Changing a nanobody against a Paenibacillus LSM domain-containing protein

The target was an LSM domain-containing protein from Paenibacillus.

Target sequence: MEKQEIFMKGYINKVIKITFLDNLYVTGMYVDYYYSNNVIVLVPEDGHDDARLLIPLSAIKTIARWLH

Starting nanobody, numbered sequentially along the chain: EVQLVESGGGLVQPGGSLRLSCAASGFTFSRSRMYWVRQAPGKGLEWVSEIQAFNGITKYPQSVRGRFTISRDNAKNTLYLQMNSLRPEDTAVYYCAKNASPFGIYNPNNIKLVRGQGTLVTVSS

A model of the two together, with the target as the first chain:
């Protein structure tokens, strides 16, 4: 039995900071998760009008909420 | 091309108020995190305020918290800074700014800002 959950679902529709393995980072709204290939969908701050970033979990070093 | 044009600066007495404006063009303002920074005479740049693009969450250093309020009007592509209870140490050139990184991807060791020409605020009796 596989019950597929949204990765870190409490962060959906929140602005988060993602730090990549190379220490570059992005901030934006976590809007979706594709569990079939473990991809976070982010609407980035300072992106182009329709930009969405598809970020595989394997590229991520850390994730934090952007509250403080 | 990105353009940021600040206005609203001037001479004000201590305890007074000013409202700064920043007209923005050449980028998607509604998706951009925006900042106010300032530079006092002979000093480096100091972060003054930040407003997030999506949630409208605002941040301030302790030196201005409770006195300054950042806001935005996405329909007018305009950023604001309401400055109350002004002090002589608030005297500076004030700039609105945004990060210049492609796709919003930032290098923490080399943060690059785009800012306007600035507007002078002088707080003096």
């Amino acid at each position: 039995m596989e019950k597929q959950e949204i990765f870190m679902k409490g962060y959906i529709n929140k602005v988060i900071k993602i730090t990549f393995l190379d220490n570059l980072y992005v901030t934006g709204m976590y809007v979706d998760y594709y569990y079939s290939n473990n991809v976070i969908v982010l609407v980035p701050e300072d992106g182009h009008d329709d930009a969405r970033l598809l970020i595989p979990l394997s590229a991520i070093k850390t994730i934090a909420r952007w509250l403080h | 091309e990105v353009q940021l044009v600040e206005s609203g600066g001037g001479l004000v007495q201590p305890g007074g108020s000013l409202r700064l404006s920043c007209a923005a063009s050449g980028f998607t303002f509604s998706r951009s995190r925006m900042y106010w920074v300032r530079q006092a005479p002979g000093k480096g740049l100091e972060w003054v305020s930040e407003i997030q693009a999506f949630n409208g969450i605002t941040k301030y250093p302790q030196s201005v918290r409770g006195r300054f309020t950042i806001s935005r009007d996405n329909a007018k592509n305009t950023l604001y800074l309401q400055m109350n209870s002004l002090r002589p140490e608030d005297t500076a050139v004030y700039y609105c700014a945004k990060n210049a990184s492609p796709f919003g991807i930032y290098n923490p060791n080399n943060i690059k800002l785009v800012r306007g020409q600035g507007t002078l605020v002088t707080v003096s009796s």

Every structure and binding outcome described here came from computational prediction rather than measurement.

According to the structural model, the first change, A53G in CDR2, left binding essentially unaffected. The binder's Ala53 had rested against target Glu45 and hydrogen-bonded to it through the backbone. Glycine gave up the packing but kept the bond, which needs no side chain. The starting design remained the baseline.

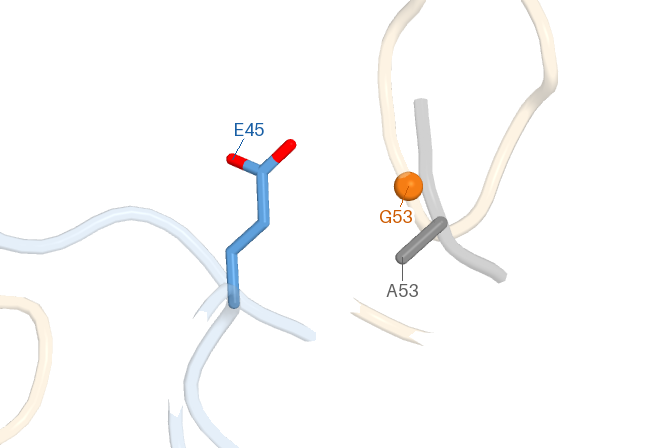
A53G beside target Glu45, with the old side chain in gray, the new residue in orange and the target in blue. Only one of the repeated predictions is pictured each time, with dashes for its possible hydrogen bonds; the text counts only contacts that most of the models share.

Next came the I105L mutant in CDR3, whose predicted binding was on par with the baseline. Leucine preserved the contact with target Leu24 and also reached Phe20, while binder Thr28 stopped packing against target Asp49. This hydrophobic patch seemed to accept either isomer, and isoleucine stayed.

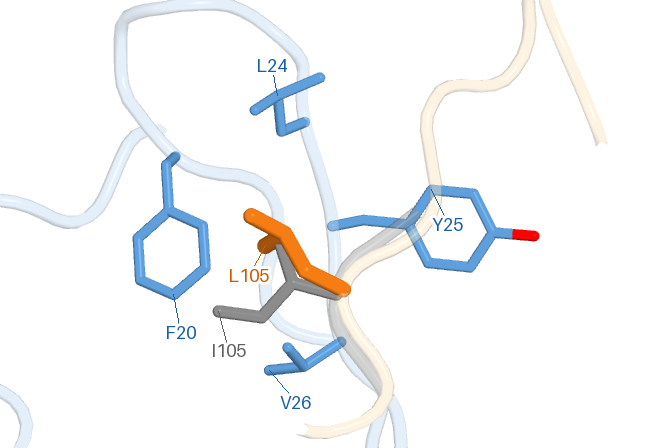
I105L with target Phe20, Leu24, Tyr25 and Val26.

With R31N in place in CDR1, modelled binding stayed level. The binder's Arg31 had hydrogen-bonded to the backbone of target His48 and Ala51. Asparagine lost those bonds, and binder Phe103 came off His48, but the backbone-to-backbone bond with target Asp46 survived. Arginine's reach into this loop appeared dispensable, though the change was not kept.

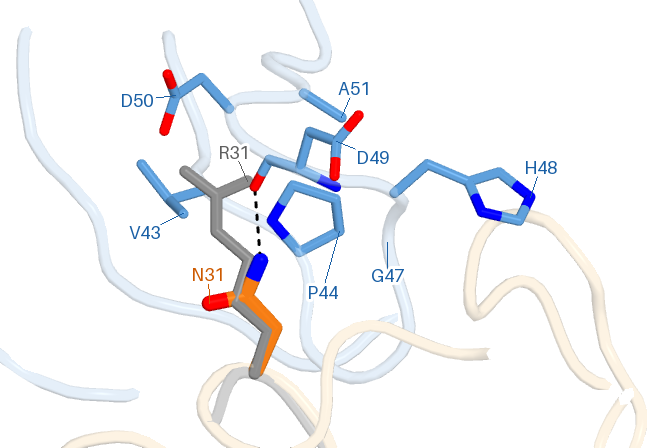
R31N with target Val43, Pro44 and the stretch from Gly47 to Ala51.

When N55R was introduced into CDR2, computed binding stayed about the same. The binder's Asn55 had only grazed target Val15, whereas arginine hydrogen-bonded to the backbone of target Asn13. Binder Phe54 lost its contact with Val15, possibly offsetting that gain, and the baseline stood.

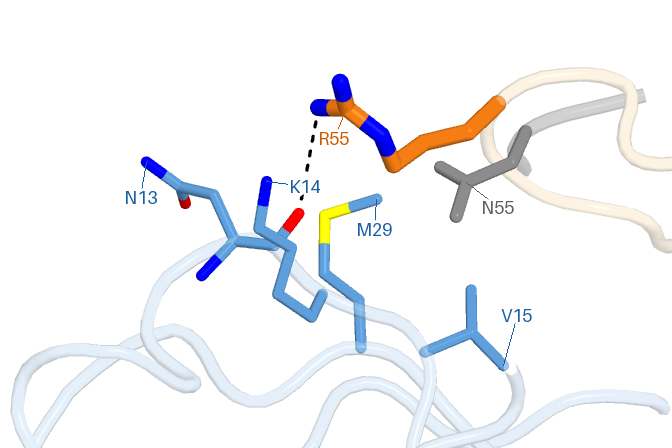
N55R near target Asn13, Lys14, Val15 and Met29.

For Q52S, also in CDR2, the predicted effect on binding was neutral. Glutamine had lain against target Trp66, and the shorter serine hydrogen-bonded to it instead. This looked like an even trade, and the binder kept Gln52.

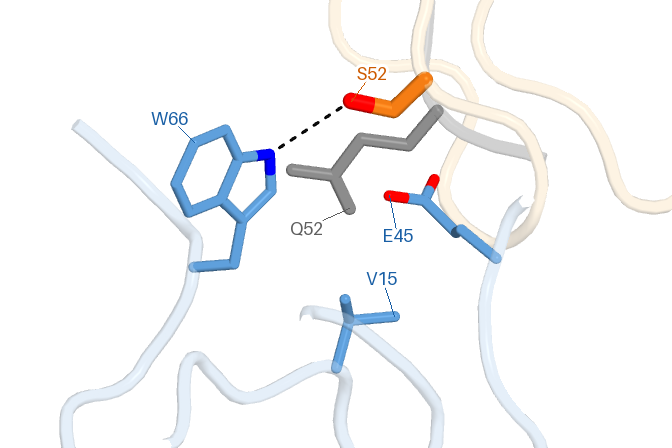
Q52S with target Val15, Glu45 and Trp66.

The model indicated that R31E decreased binding sharply. Where arginine had bonded to the backbone of target Asp46, His48 and Ala51, the mutant could not be placed reliably at all. Since neutral asparagine had been tolerated, the likely problem was bringing a negative charge to a target loop already carrying Glu45, Asp46, Asp49 and Asp50. The change was discarded.

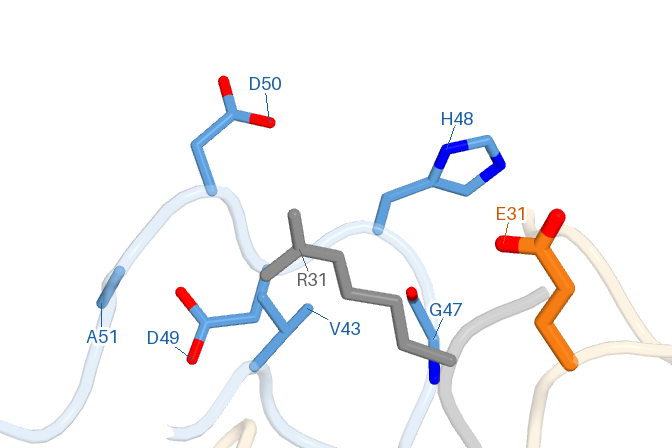
R31E with target Val43 and the stretch from Gly47 to Ala51.

The T28N mutant in CDR1 had predicted binding comparable to the baseline's. Like threonine, asparagine both touched and hydrogen-bonded to target Asp49, so either small polar side chain seemed to serve. Elsewhere, binder Phe54 lost contact with target Val15. Threonine was retained.

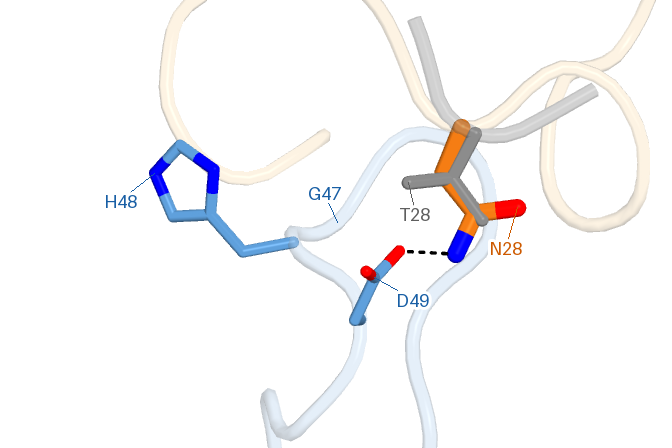
T28N beside target Gly47, His48 and Asp49.

With F54S in CDR2, predicted binding fell steeply. The binder's Phe54 had nestled among target Val15, Met29, Val43, Pro44 and Glu45, and the mutant gave no trustworthy bound arrangement. A small polar serine presumably could not cover that largely hydrophobic surface, suggesting that the ring was an anchor. Phenylalanine stayed.

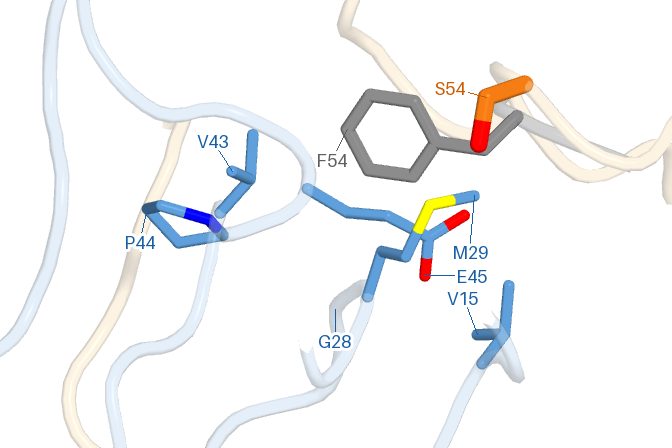
F54S laid onto the earlier design's pose, with target Val15, Gly28, Met29, Val43, Pro44 and Glu45.

When K59S went into CDR2, modelled binding hardly moved. Serine still touched target His68 but lacked lysine's hydrogen bond to its backbone. Binder Arg33 also lost its bond to target Thr27, and binder Gln52 its packing with target Trp66. These contacts apparently counted for little, and the baseline was unchanged.

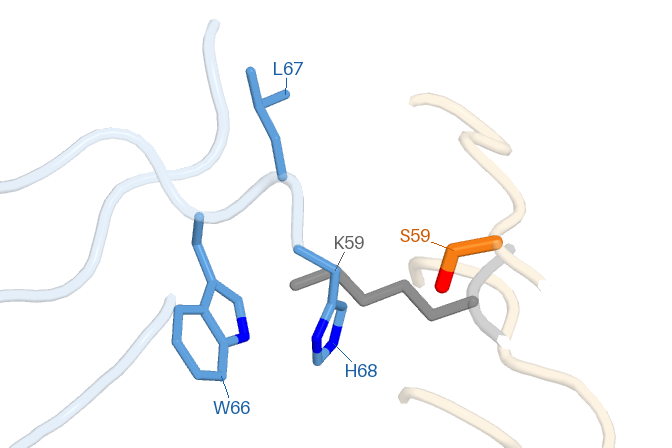
K59S near target Trp66, Leu67 and His68.

For N99R in CDR3, the predicted effect on binding was favorable. Asparagine had scarcely reached target Asp46, whereas arginine formed salt bridges with Glu45 and Asp46 and a hydrogen bond to Thr27. A long, positive side chain plausibly suited this acidic patch. Nearby, binder Tyr106 gained packing against target Asp46 and binder Ile111 against target Tyr25, while binder Arg33 and Phe103 lost their respective contacts with target Thr27 and His48. This mutant became the baseline.

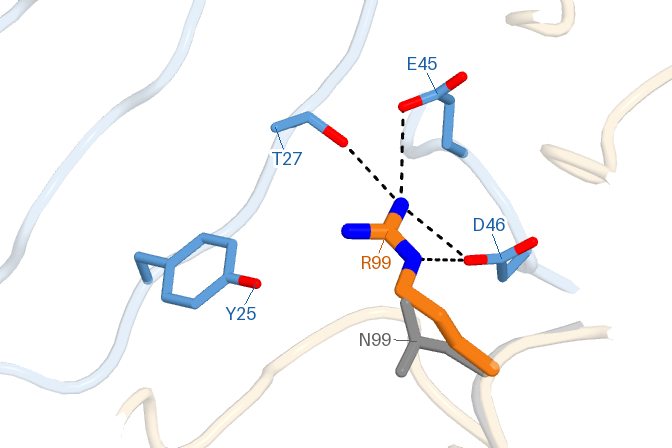
N99R with target Tyr25, Thr27, Glu45 and Asp46.

According to the model, adding I105V to that baseline decreased binding. Valine touched target Leu24 just as isoleucine had, so the contacts did not explain the drop. Being a carbon smaller than isoleucine or the tolerated leucine, it may have filled the hydrophobic patch less well. It was not carried forward.

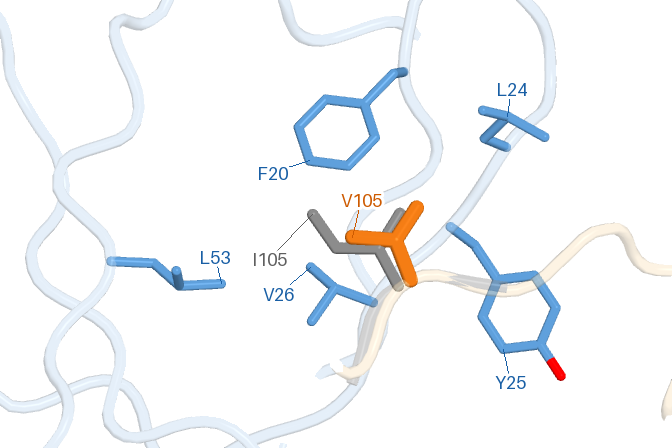
I105V with target Phe20, Leu24, Tyr25, Val26 and Leu53.

T28N was then assessed alongside N99R, and its computed binding was on par with the baseline. Asparagine held the hydrogen bond to target Asp49, although this time it lost the packing there. The polar contact seemed sufficient, and the binder kept Thr28.

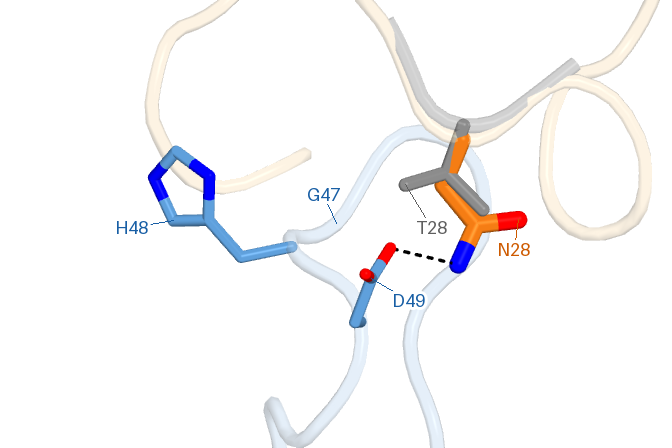
T28N with target Gly47, His48 and Asp49.

With Q52P in place, predicted binding held steady. In this baseline, binder Gln52 only brushed target Glu45 and Trp66. Proline settled against Trp66, as did binder Glu50, while the backbone of binder Ile57 bonded to Trp66 and binder Lys59 bonded to the backbone of target Leu67. Extra contacts near the end of the target chain brought no evident benefit, and the change was left out.

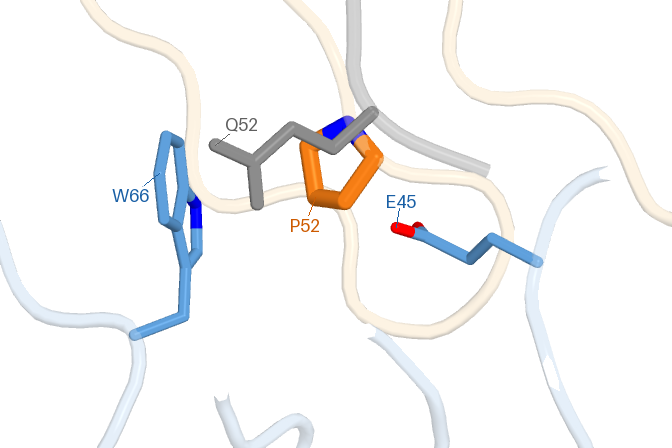
Q52P near target Glu45 and Trp66.

When S101T was introduced into CDR3, modelled binding weakened. Serine had made only glancing contact with target Asp46, and threonine pressed against it. Binder Arg31 shifted its packing from target Asp49 to Asp50, and binder Ile111 came away from target Tyr25. The added methyl group may have crowded a charged spot, though the contacts left the cause uncertain. Serine stayed.

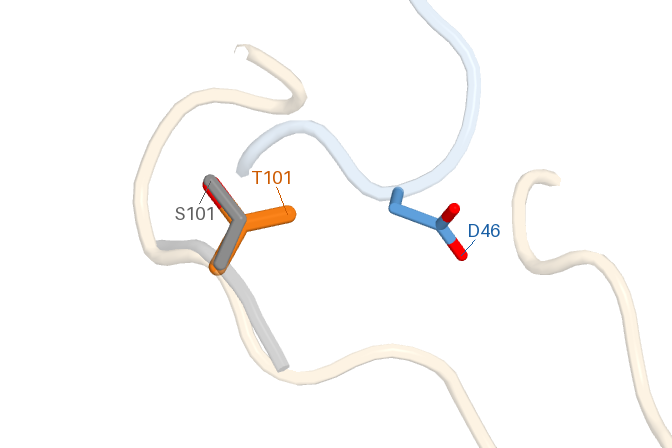
S101T beside target Asp46.

For Y106I in CDR3, the computed effect on binding was favorable. Isoleucine preserved both the backbone-to-backbone hydrogen bond and the packing with target Tyr25, but gave up tyrosine's packing and hydrogen bond with target Asp46. Binder Arg31 and Ile111 also stopped packing against target Asp49 and Tyr25, respectively. These losses did not explain the gain. One possibility was that beta-branched isoleucine favored the extended backbone needed to pair with the target strand. The baseline now carried N99R and Y106I.

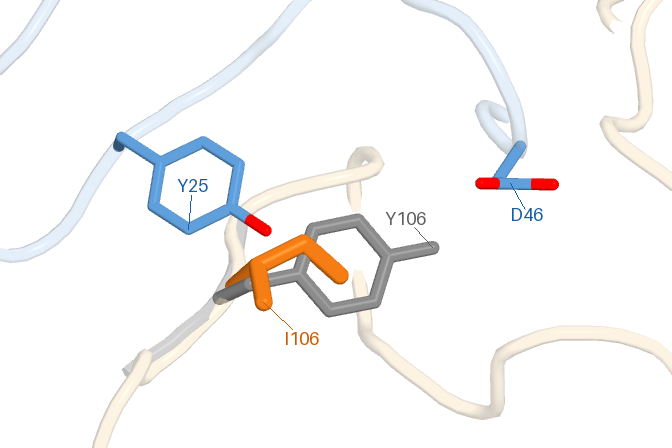
Y106I with target Tyr25 and Asp46.

In the structural model, I105W greatly decreased binding. Tryptophan touched target Asn23 in addition to isoleucine's partner Leu24, but the binder shifted and its Ile106 lost the backbone pairing with target Tyr25. Binder Arg31 also lost its bond to target Ala51, and binder Phe54 its contact with target Gly28. The bulky ring probably could not fit without displacing its neighbors, and it was rejected.

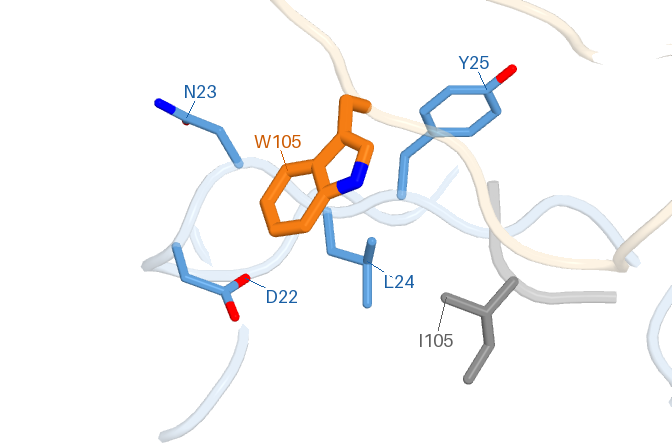
I105W, with the old binder laid onto the new pose, near target Asp22, Asn23, Leu24 and Tyr25.

The F54W mutant had predicted binding that roughly matched the baseline's. Tryptophan covered the same target residues as phenylalanine: Val15, Gly28, Met29, Val43, Pro44 and Glu45. Binder Phe103 and Ile105 picked up target Leu53 and Phe20, respectively, while binder Arg31 lost its bond to target Ala51 and binder Asn55 its contact with target Val15. This site seemed to have room for either aromatic ring, and phenylalanine remained.

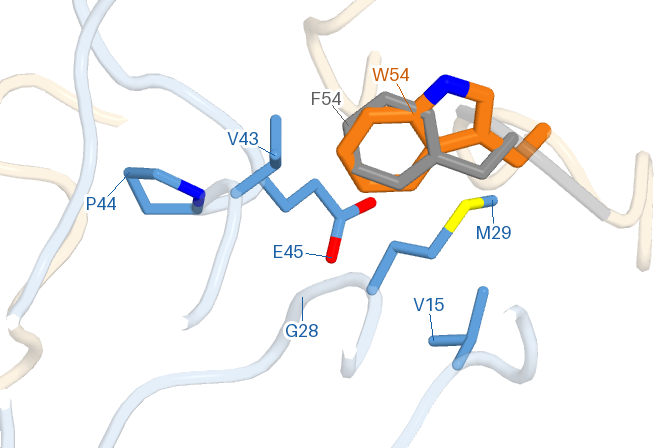
F54W among target Val15, Gly28, Met29, Val43, Pro44 and Glu45.

With P108F in CDR3, predicted binding fell a long way. Proline had sat against target Tyr25, and the mutant yielded no dependable complex from which to read new contacts. Losing proline's rigidity, adding a large ring, or both could have disturbed the loop. The change was dropped.

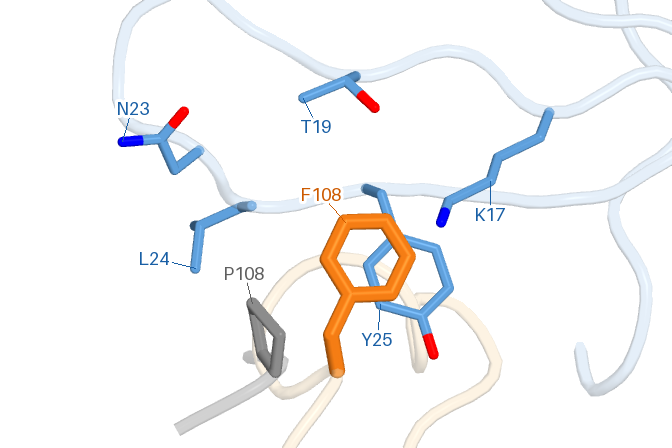
P108F laid onto the earlier design's pose, with target Lys17, Thr19, Asn23, Leu24 and Tyr25.

The best design overall combined N99R and Y106I. It was predicted to bind far better than the starting nanobody, with moderate confidence in the modelled interface.

Final sequence: EVQLVESGGGLVQPGGSLRLSCAASGFTFSRSRMYWVRQAPGKGLEWVSEIQAFNGITKYPQSVRGRFTISRDNAKNTLYLQMNSLRPEDTAVYYCAKRASPFGIINPNNIKLVRGQGTLVTVSS

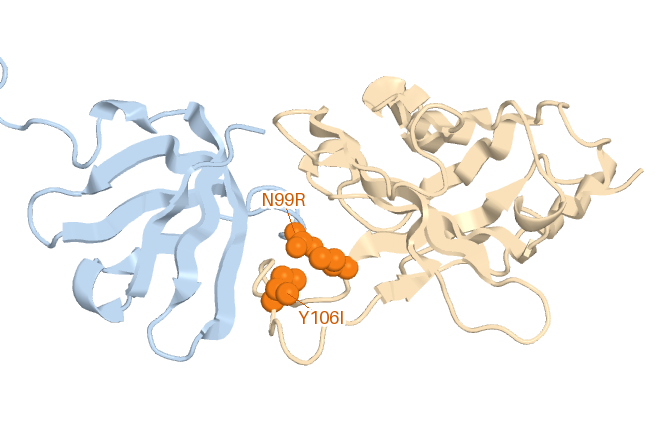
The whole final complex, with the target in pale blue, the binder in pale orange and the side chains changed by N99R and Y106I as orange spheres.

Taken together, the predictions favored positive charge facing the target's acidic loop. Binder Arg99 bridged target Glu45 and Asp46, alongside binder Arg33 on Glu45. Binder position 31 accepted arginine or asparagine but not glutamate, and position 101 did better with serine than threonine. The target surface around Val15, Met29 and Val43 favored an aromatic side chain at binder position 54, either phenylalanine or tryptophan.

Along the target strand at Leu24 and Tyr25, the predictions favored isoleucine or leucine at binder position 105, isoleucine at 106 with its backbone pairing intact, and proline at 108. The changes tried at binder positions 28, 52, 53, 55 and 59 made little difference. The main things to avoid, as modelled, were negative charge at 31, a small polar residue at 54, a smaller or much bulkier side chain at 105, and phenylalanine at 108.